# Designing a minibinder against Arabidopsis DSP5

The target was inositol diphosphatase DSP5 from Arabidopsis thaliana.

Target sequence: MGLIVDDDNDGEVLIPPPNFSMVEDEIYRSGFPELENFGFLSTLNLRSIIYLCPEPYPEDNLKSLASNNIKLFQFGIEGKTDPPTPMPKDTVLSALRVLVDVRNHPILIHCKRGKHRTGCLVGCLRKVQNWCLSSVLEEYQKCAGLKWRQRDLRFIEDFDVLRLKQCLYSIIYQYNGYGLKRRKLLYQEENVVQEQQKPQATKG

Starting binder sequence: MRYRDLTEEQIDEIAEAAEDGDEELAIELFEAFVEEMDDPADIYYFWKYFYRLVASRGFERFRRRRR

Modelled complex:
Amino acid sequence: MGLIVDDDNDGEVLIPPPNFSMVEDEIYRSGFPELENFGFLSTLNLRSIIYLCPEPYPEDNLKSLASNNIKLFQFGIEGKTDPPTPMPKDTVLSALRVLVDVRNHPILIHCKRGKHRTGCLVGCLRKVQNWCLSSVLEEYQKCAGLKWRQRDLRFIEDFDVLRLKQCLYSIIYQYNGYGLKRRKLLYQEENVVQEQQKPQATKG
Amino acid sequence: MRYRDLTEEQIDEIAEAAEDGDEELAIELFEAFVEEMDDPADIYYFWKYFYRLVASRGFERFRRRRR
């Protein structure tokens, strides 16, 4: 349900981008915002946008981002391919790193329609948040509507969030005050361990 | 509080350090508590809590856009 609240801008119509909704406090999702949507987006006080398409962000949109001091993080994921290709795990993980970094919030996630690529990233976030799998998949399907994809459900089911613990740890230490220099070195080392995926956590 | 690995006393301790403006102690406690956490969800939500706590106090190292 996307109600438009027009309480402080009487006389101006604020139009949300397609399929806009709140994921949680300070995290939003949508399809591709057009210029007419930036009045609405400005009310969210966004610090950043995660853009999941491979095409360059349009020049007019970039001007709007600059005017509002919004940082763009682009992670190009092809929408439809022939032959179909798997959802790229490493690209989604990189986007997820940006998404869970609270210094980027408020943050908007979008692709073209806000359904498949966006839905996969949000699904992975829900797994980080310990949602039960059935609820994660239900949210994905509700947002994707009739065009949901079995491939996306399987990607969400198979996504391993254990690798993200090391990422969160490194990101947190990178930005927590003076210890940043020491923690930056640990962050770089943990990225190498993260590619191995399953270090002996019980030894840790 | 939604952080399974922290006691109410630990949460009070970090909140008090932040309220007192003791930036170095608040950071030290936060890092120590995060190191004891195993669950990514707990780490994520505790970080959101801590970041909002210190941002409201104007701590220089945690201003919301460090550009």

Every structure and outcome described here was predicted by computation, and none was measured.

## Round 1: P40Y+A41T

P40Y+A41T, in the binder's third helix, was expected to reduce affinity relative to the starting design. It put a large aromatic ring in place of proline and a branched, polar side chain in place of alanine. Neither design could be placed reliably on the target, so contacts could not explain the loss. The starting design remained the parent, the best so far and the basis for the next substitution.

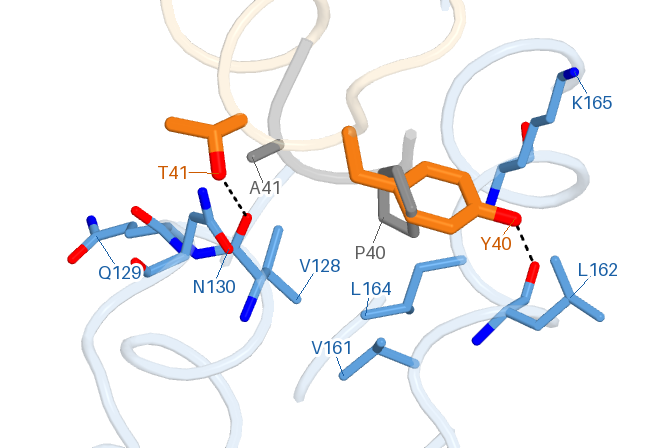
P40Y+A41T near target V128, Q129, V161 and K165, with old side chains in gray, new ones in orange and target residues in blue. In every panel, a dashed line is a polar contact in that particular model; some don't hold up in repeat predictions, and the text doesn't count them.

## Round 2: A17P

With A17P in the first helix, predicted affinity stayed about the same. Proline usually disrupts a helix, but the binding geometry was uncertain both before and after, so no interface effect could be traced. The substitution was dropped.

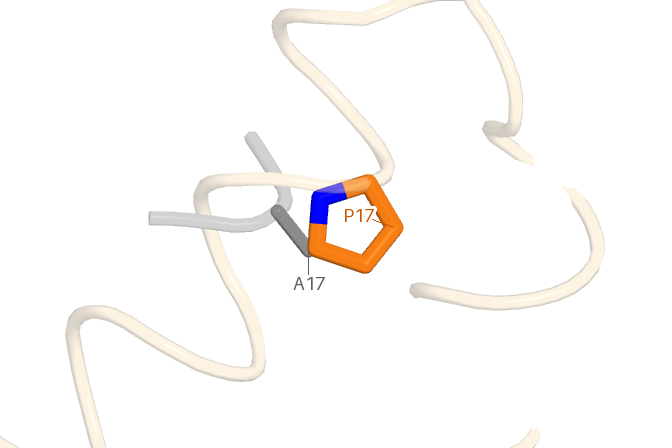
A17P, with no target residue near enough to be drawn.

## Round 3: I27F+P40L

I27F+P40L was expected to enhance affinity. The binder now took up a well-defined position on the target. Its F27, in the second helix, rested against target N176, while its L40 lay among target V128, V161, L164, K165 and L168.

Leucine's flexible, nonpolar side chain plausibly suited this largely aliphatic patch, to which even lysine offered a hydrocarbon stem. Because the substitutions arrived together, neither could take sole credit. Both were carried into the new parent.

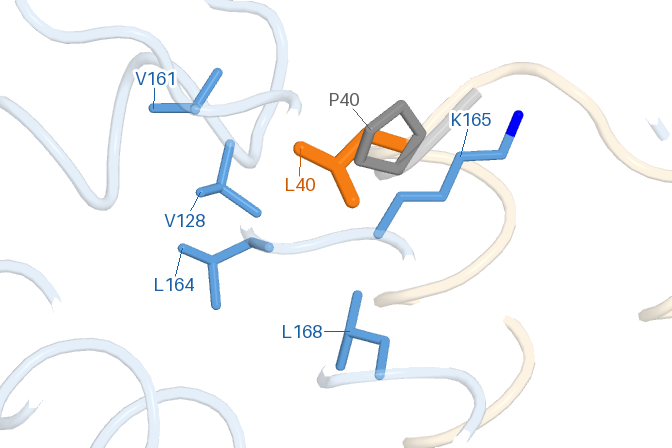
P40L beside target V128, V161, L164, K165 and L168.

## Round 4: L40P+W47F

Lower affinity was expected from L40P+W47F, both in the third helix. Proline still touched target V161 and K165 but no longer reached V128, L164 or L168. Binder W47 had lain against target V102, R103, I171, I172 and Y175, and the smaller phenylalanine kept all but R103.

Thinner packing at either site could have caused the decline. New contacts elsewhere, including a salt bridge from binder E24 to target K184, did not make up for it, and the parent was kept.

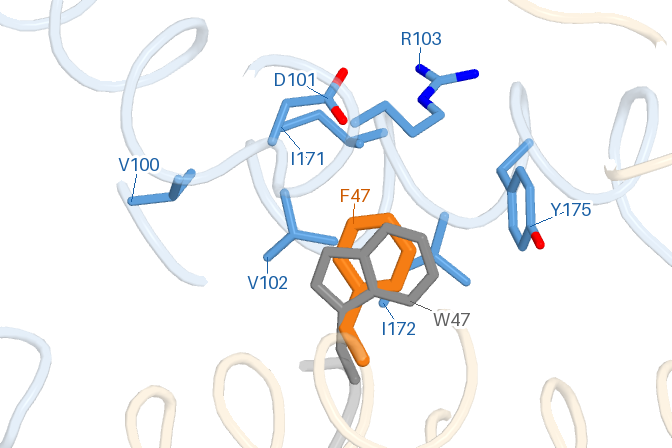
W47F with target V102, R103, I171, I172 and Y175.

## Round 5: L40P+R52S

L40P+R52S was also expected to reduce affinity. In the parent, binder L40 occupied the aliphatic patch and binder R52 formed salt bridges with target D25 and E26. The variant had no dependable placement, so its contacts could not be compared. Losing both nonpolar bulk and a complementary positive charge was a reasonable explanation, though their shares were unknown. Neither substitution was retained.

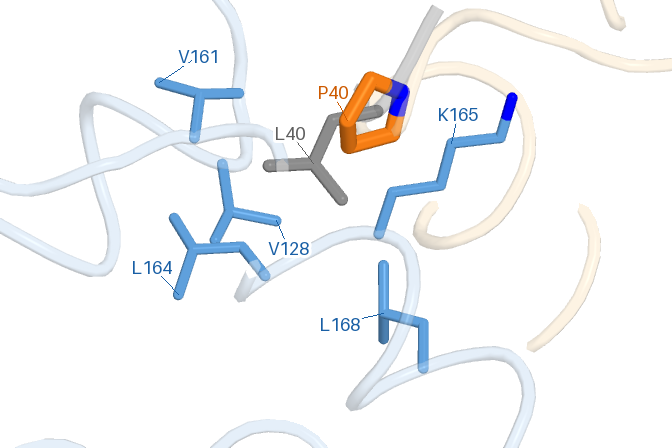
L40P alongside target V128, V161, L164, K165 and L168.

## Round 6: F27R+L40P

F27R+L40P was expected to leave affinity roughly unchanged. Proline again covered less of the patch, touching only target L162 and K165, and binder Y45 lost its hold on target Q129. However, binder R27 preserved the packing against target N176 and added hydrogen bonds to that residue and to the backbone of target Y175. Binder E31 also gained a hydrogen bond to N176.

These polar interactions may have compensated for the missing leucine. With no net gain, the parent kept F27 and L40.

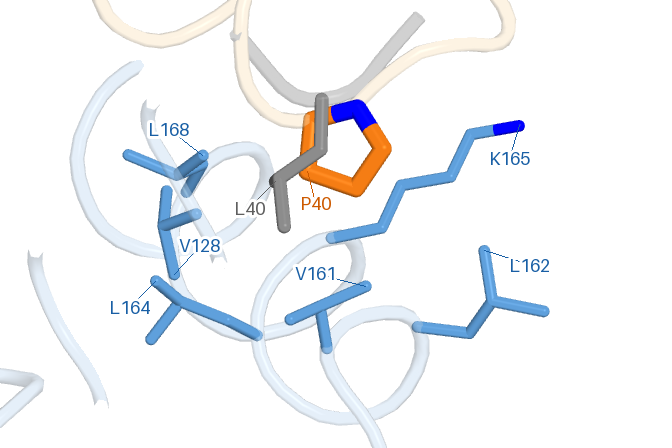
L40P amid target V128, V161, L162, L164, K165 and L168.

## Round 7: K48H

On its own, K48H in the third helix was expected to reduce affinity. Binder K48 had formed a salt bridge with target E24 and leaned on target V102. Histidine kept the V102 contact but traded the salt bridge for a hydrogen bond to the backbone of target V100. The binder also shifted, separating its V34 from target Y169 and I172.

A short, mostly neutral histidine was probably a poor replacement for lysine beside an acidic residue. K48 stayed in the parent.

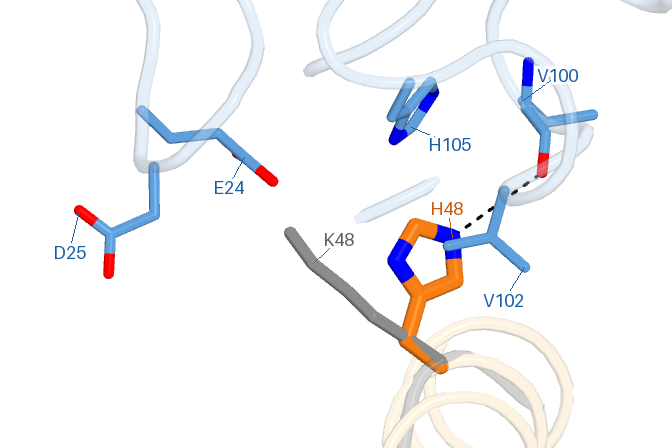
K48H near target E24, D25, V100, V102 and H105.

## Round 8: D38E+W47Y

Predicted affinity fell with D38E+W47Y. In the binder loop before the third helix, glutamate preserved aspartate's salt bridge and backbone hydrogen bond to target K165. Binder Y47 gained a hydrogen bond to target D101 and stayed against V102 and I172, but gave up tryptophan's contacts with R103, I171 and Y175.

The binder moved as well, breaking the hydrogen bond between its Y45 and target Q129. Either substitution could have driven this rearrangement, and the pair was set aside.

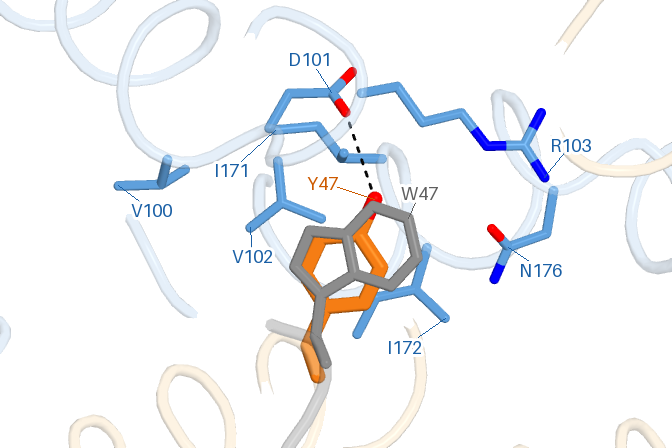
W47Y with target D101, V102, R103, I171, I172 and N176.

## Round 9: L40Y+Y45K

L40Y+Y45K was expected to reduce affinity sharply. It replaced both the leucine in the aliphatic patch and the tyrosine that packed against and hydrogen-bonded to target Q129, and the binder could no longer be positioned with confidence.

Tyrosine at binder position 40 had also appeared in the first round's loss, suggesting that it was too bulky or polar there, although it was never tested alone. The parent was unchanged.

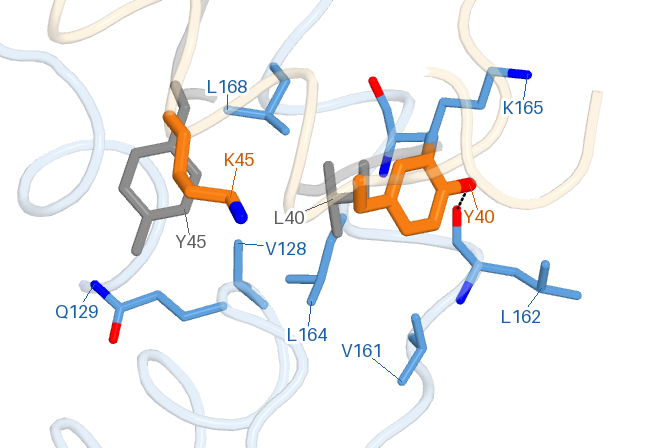
L40Y+Y45K near target V128, Q129, V161, K165 and L168.

## Round 10: R61V

A reduction in affinity was expected for R61V, in a loop near the binder's C terminus. Arginine had made no persistent target contact, whereas valine touched target Y175. However, the binder shifted, losing the salt bridge from its D38 to target K165 and the packing of its I43 against target Y169.

The new contact apparently did not repay those distant losses, though why the binder moved was unclear. R61 was kept.

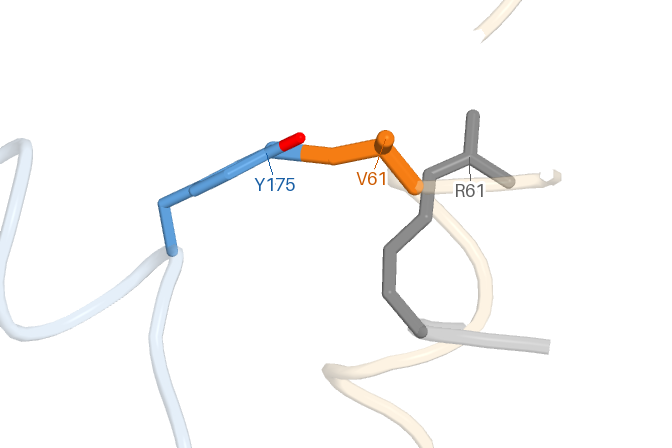
R61V beside target Y175, with the old binder overlaid on the new pose.

## Round 11: E35T+Y45H

E35T+Y45H was expected to reduce affinity. In the second helix, binder E35 had packed against and hydrogen-bonded to target Y173, while the shorter threonine only grazed target Y178. Binder H45 still touched target Q129 but lacked tyrosine's hydrogen bond.

Both replacements may have been too short to reach the old hydrogen-bonding partners. A new salt bridge from binder E31 to target R182 did not rescue the variant, and the parent stood.

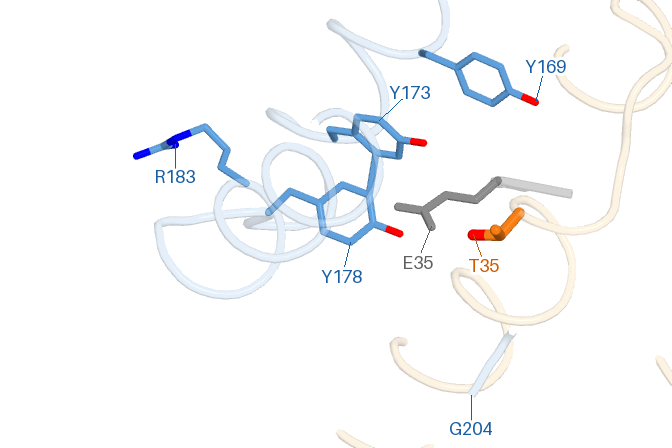
E35T with target Y169, Y173, Y178 and R183.

## Round 12: W47V

Little change in affinity was expected from W47V. Where tryptophan had spanned target V102, R103, I171, I172 and Y175, valine reached only I171. The binder resettled, moving its F27 from target N176 to I172 and bringing its V34 against target Y169.

This repacking may have offset the lost surface. A large ring at binder position 47 thus appeared dispensable, but valine offered no advantage and was not carried forward.

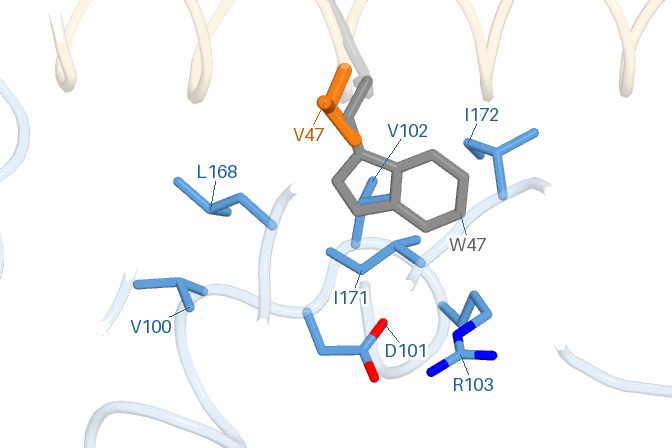
W47V near target V102, R103, L168, I171 and I172.

## Round 13: Y45H+R52Q

Together, Y45H+R52Q were expected to reduce affinity. Histidine again touched target Q129 without a hydrogen bond. Neutral glutamine hydrogen-bonded to target D25 but could not reproduce arginine's salt bridges with D25 and E26, and the binder shifted.

Both rounds that removed R52 had fared poorly, consistent with this acidic loop preferring a positive partner, although each included another substitution. The parent was retained.

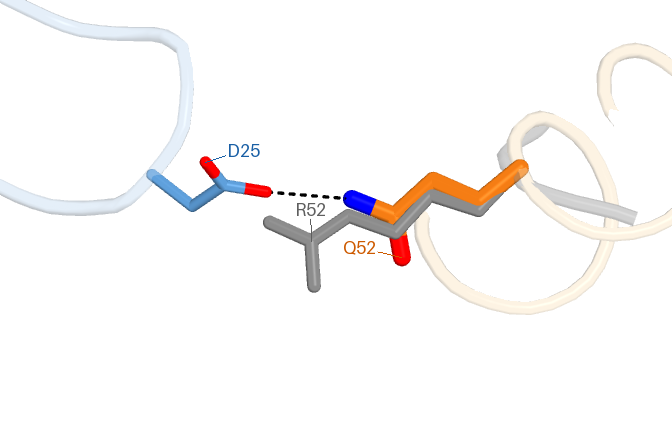
R52Q beside target D25, with the old binder superimposed on the new pose.

## Round 14: Y51H

Y51H, in the third helix, was expected to enhance affinity. Tyrosine had hydrogen-bonded to target R47 and rested against target V102, R103 and Y175. Histidine preserved that packing and hydrogen-bonded to Y175 instead. Binder F30 also came against Y175, and binder Y45 gained a hydrogen bond to target E24, although binder D38 lost its backbone hydrogen bond to target K165 and binder L40 parted from target V161.

The smaller polar ring may have let the binder settle better around Y175. As the only substitution, Y51H earned the credit, and it joined the parent.

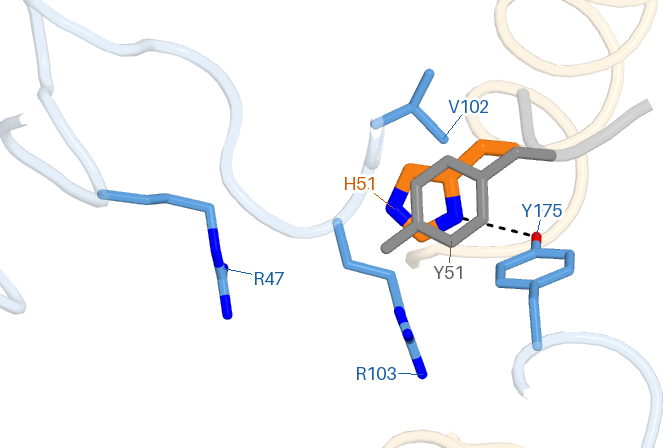
Y51H among target R47, V102, R103 and Y175.

## Round 15: W47Y+A55L

With W47Y+A55L, affinity was expected to rise further. Binder Y47 added a hydrogen bond to target D101 and retained tryptophan's packing against D101, V102, L168, I171, I172 and Y175, losing only V100. Binder position 55 made no lasting target contact as either alanine or leucine. The D38 and L40 contacts lost in the previous round returned.

Unlike in round 8, tyrosine gained its hydrogen bond while keeping I171 and Y175. The difference could have reflected H51, L55 or the absence of D38E, so the gain could not be assigned to W47Y alone. Both substitutions were kept.

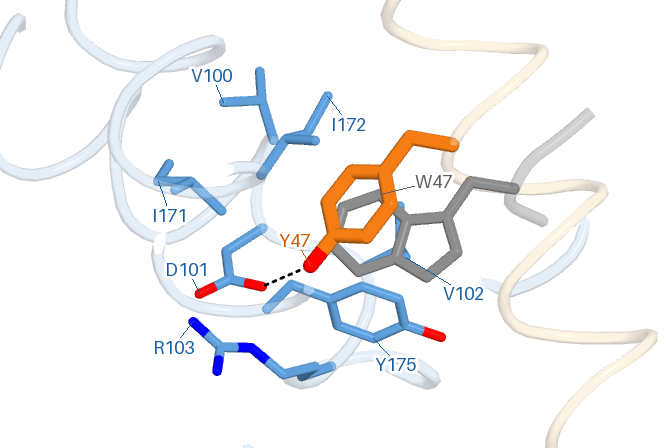
W47Y with target V100, D101, V102, I171, I172 and Y175.

## The final design: I27F+P40L+W47Y+Y51H+A55L

The design from round 15 was the best overall. Its interface was modelled with confidence, and its predicted affinity was far above that of the start.

Final binder sequence: MRYRDLTEEQIDEIAEAAEDGDEELAFELFEAFVEEMDDLADIYYFYKYFHRLVLSRGFERFRRRRR

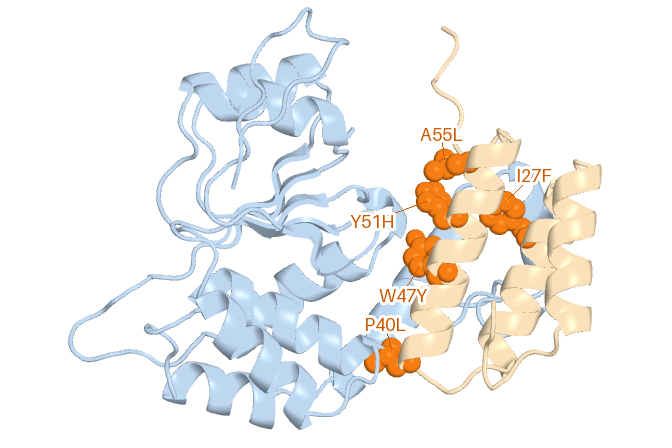
The whole final complex, with the target in pale blue, the binder in pale orange and side chains that differ from the start as orange spheres.

## What the predictions favored

The binder's third helix carried most of the interface, supported by F27, F30 and V34 of the second helix against target Y169, I172, Y175 and N176. The predictions favored an aliphatic leucine at binder position 40, facing target V128, V161 and K165. At position 51 they preferred histidine, a compact ring that could pack and hydrogen-bond to target Y175. Position 47 depended on context: valine was tolerated, while the best design used tyrosine to combine nonpolar packing with a hydrogen bond to target D101.

Around this core, the predictions favored complementary charges and polar side chains with enough reach. Binder K48 and R52 met the acidic target E24, D25 and E26, binder D38 met target K165, and binder Y45 hydrogen-bonded to target E24 and Q129. Binder R61 ultimately reached the backbone of target N176.

The clearest substitutions to avoid were K48H and R61V, each unfavorable alone. With less certainty, paired substitutions argued against tyrosine at binder position 40, proline there without compensating contacts, neutralizing R52, and replacing Y45 or E35 with residues that lost their hydrogen bonds.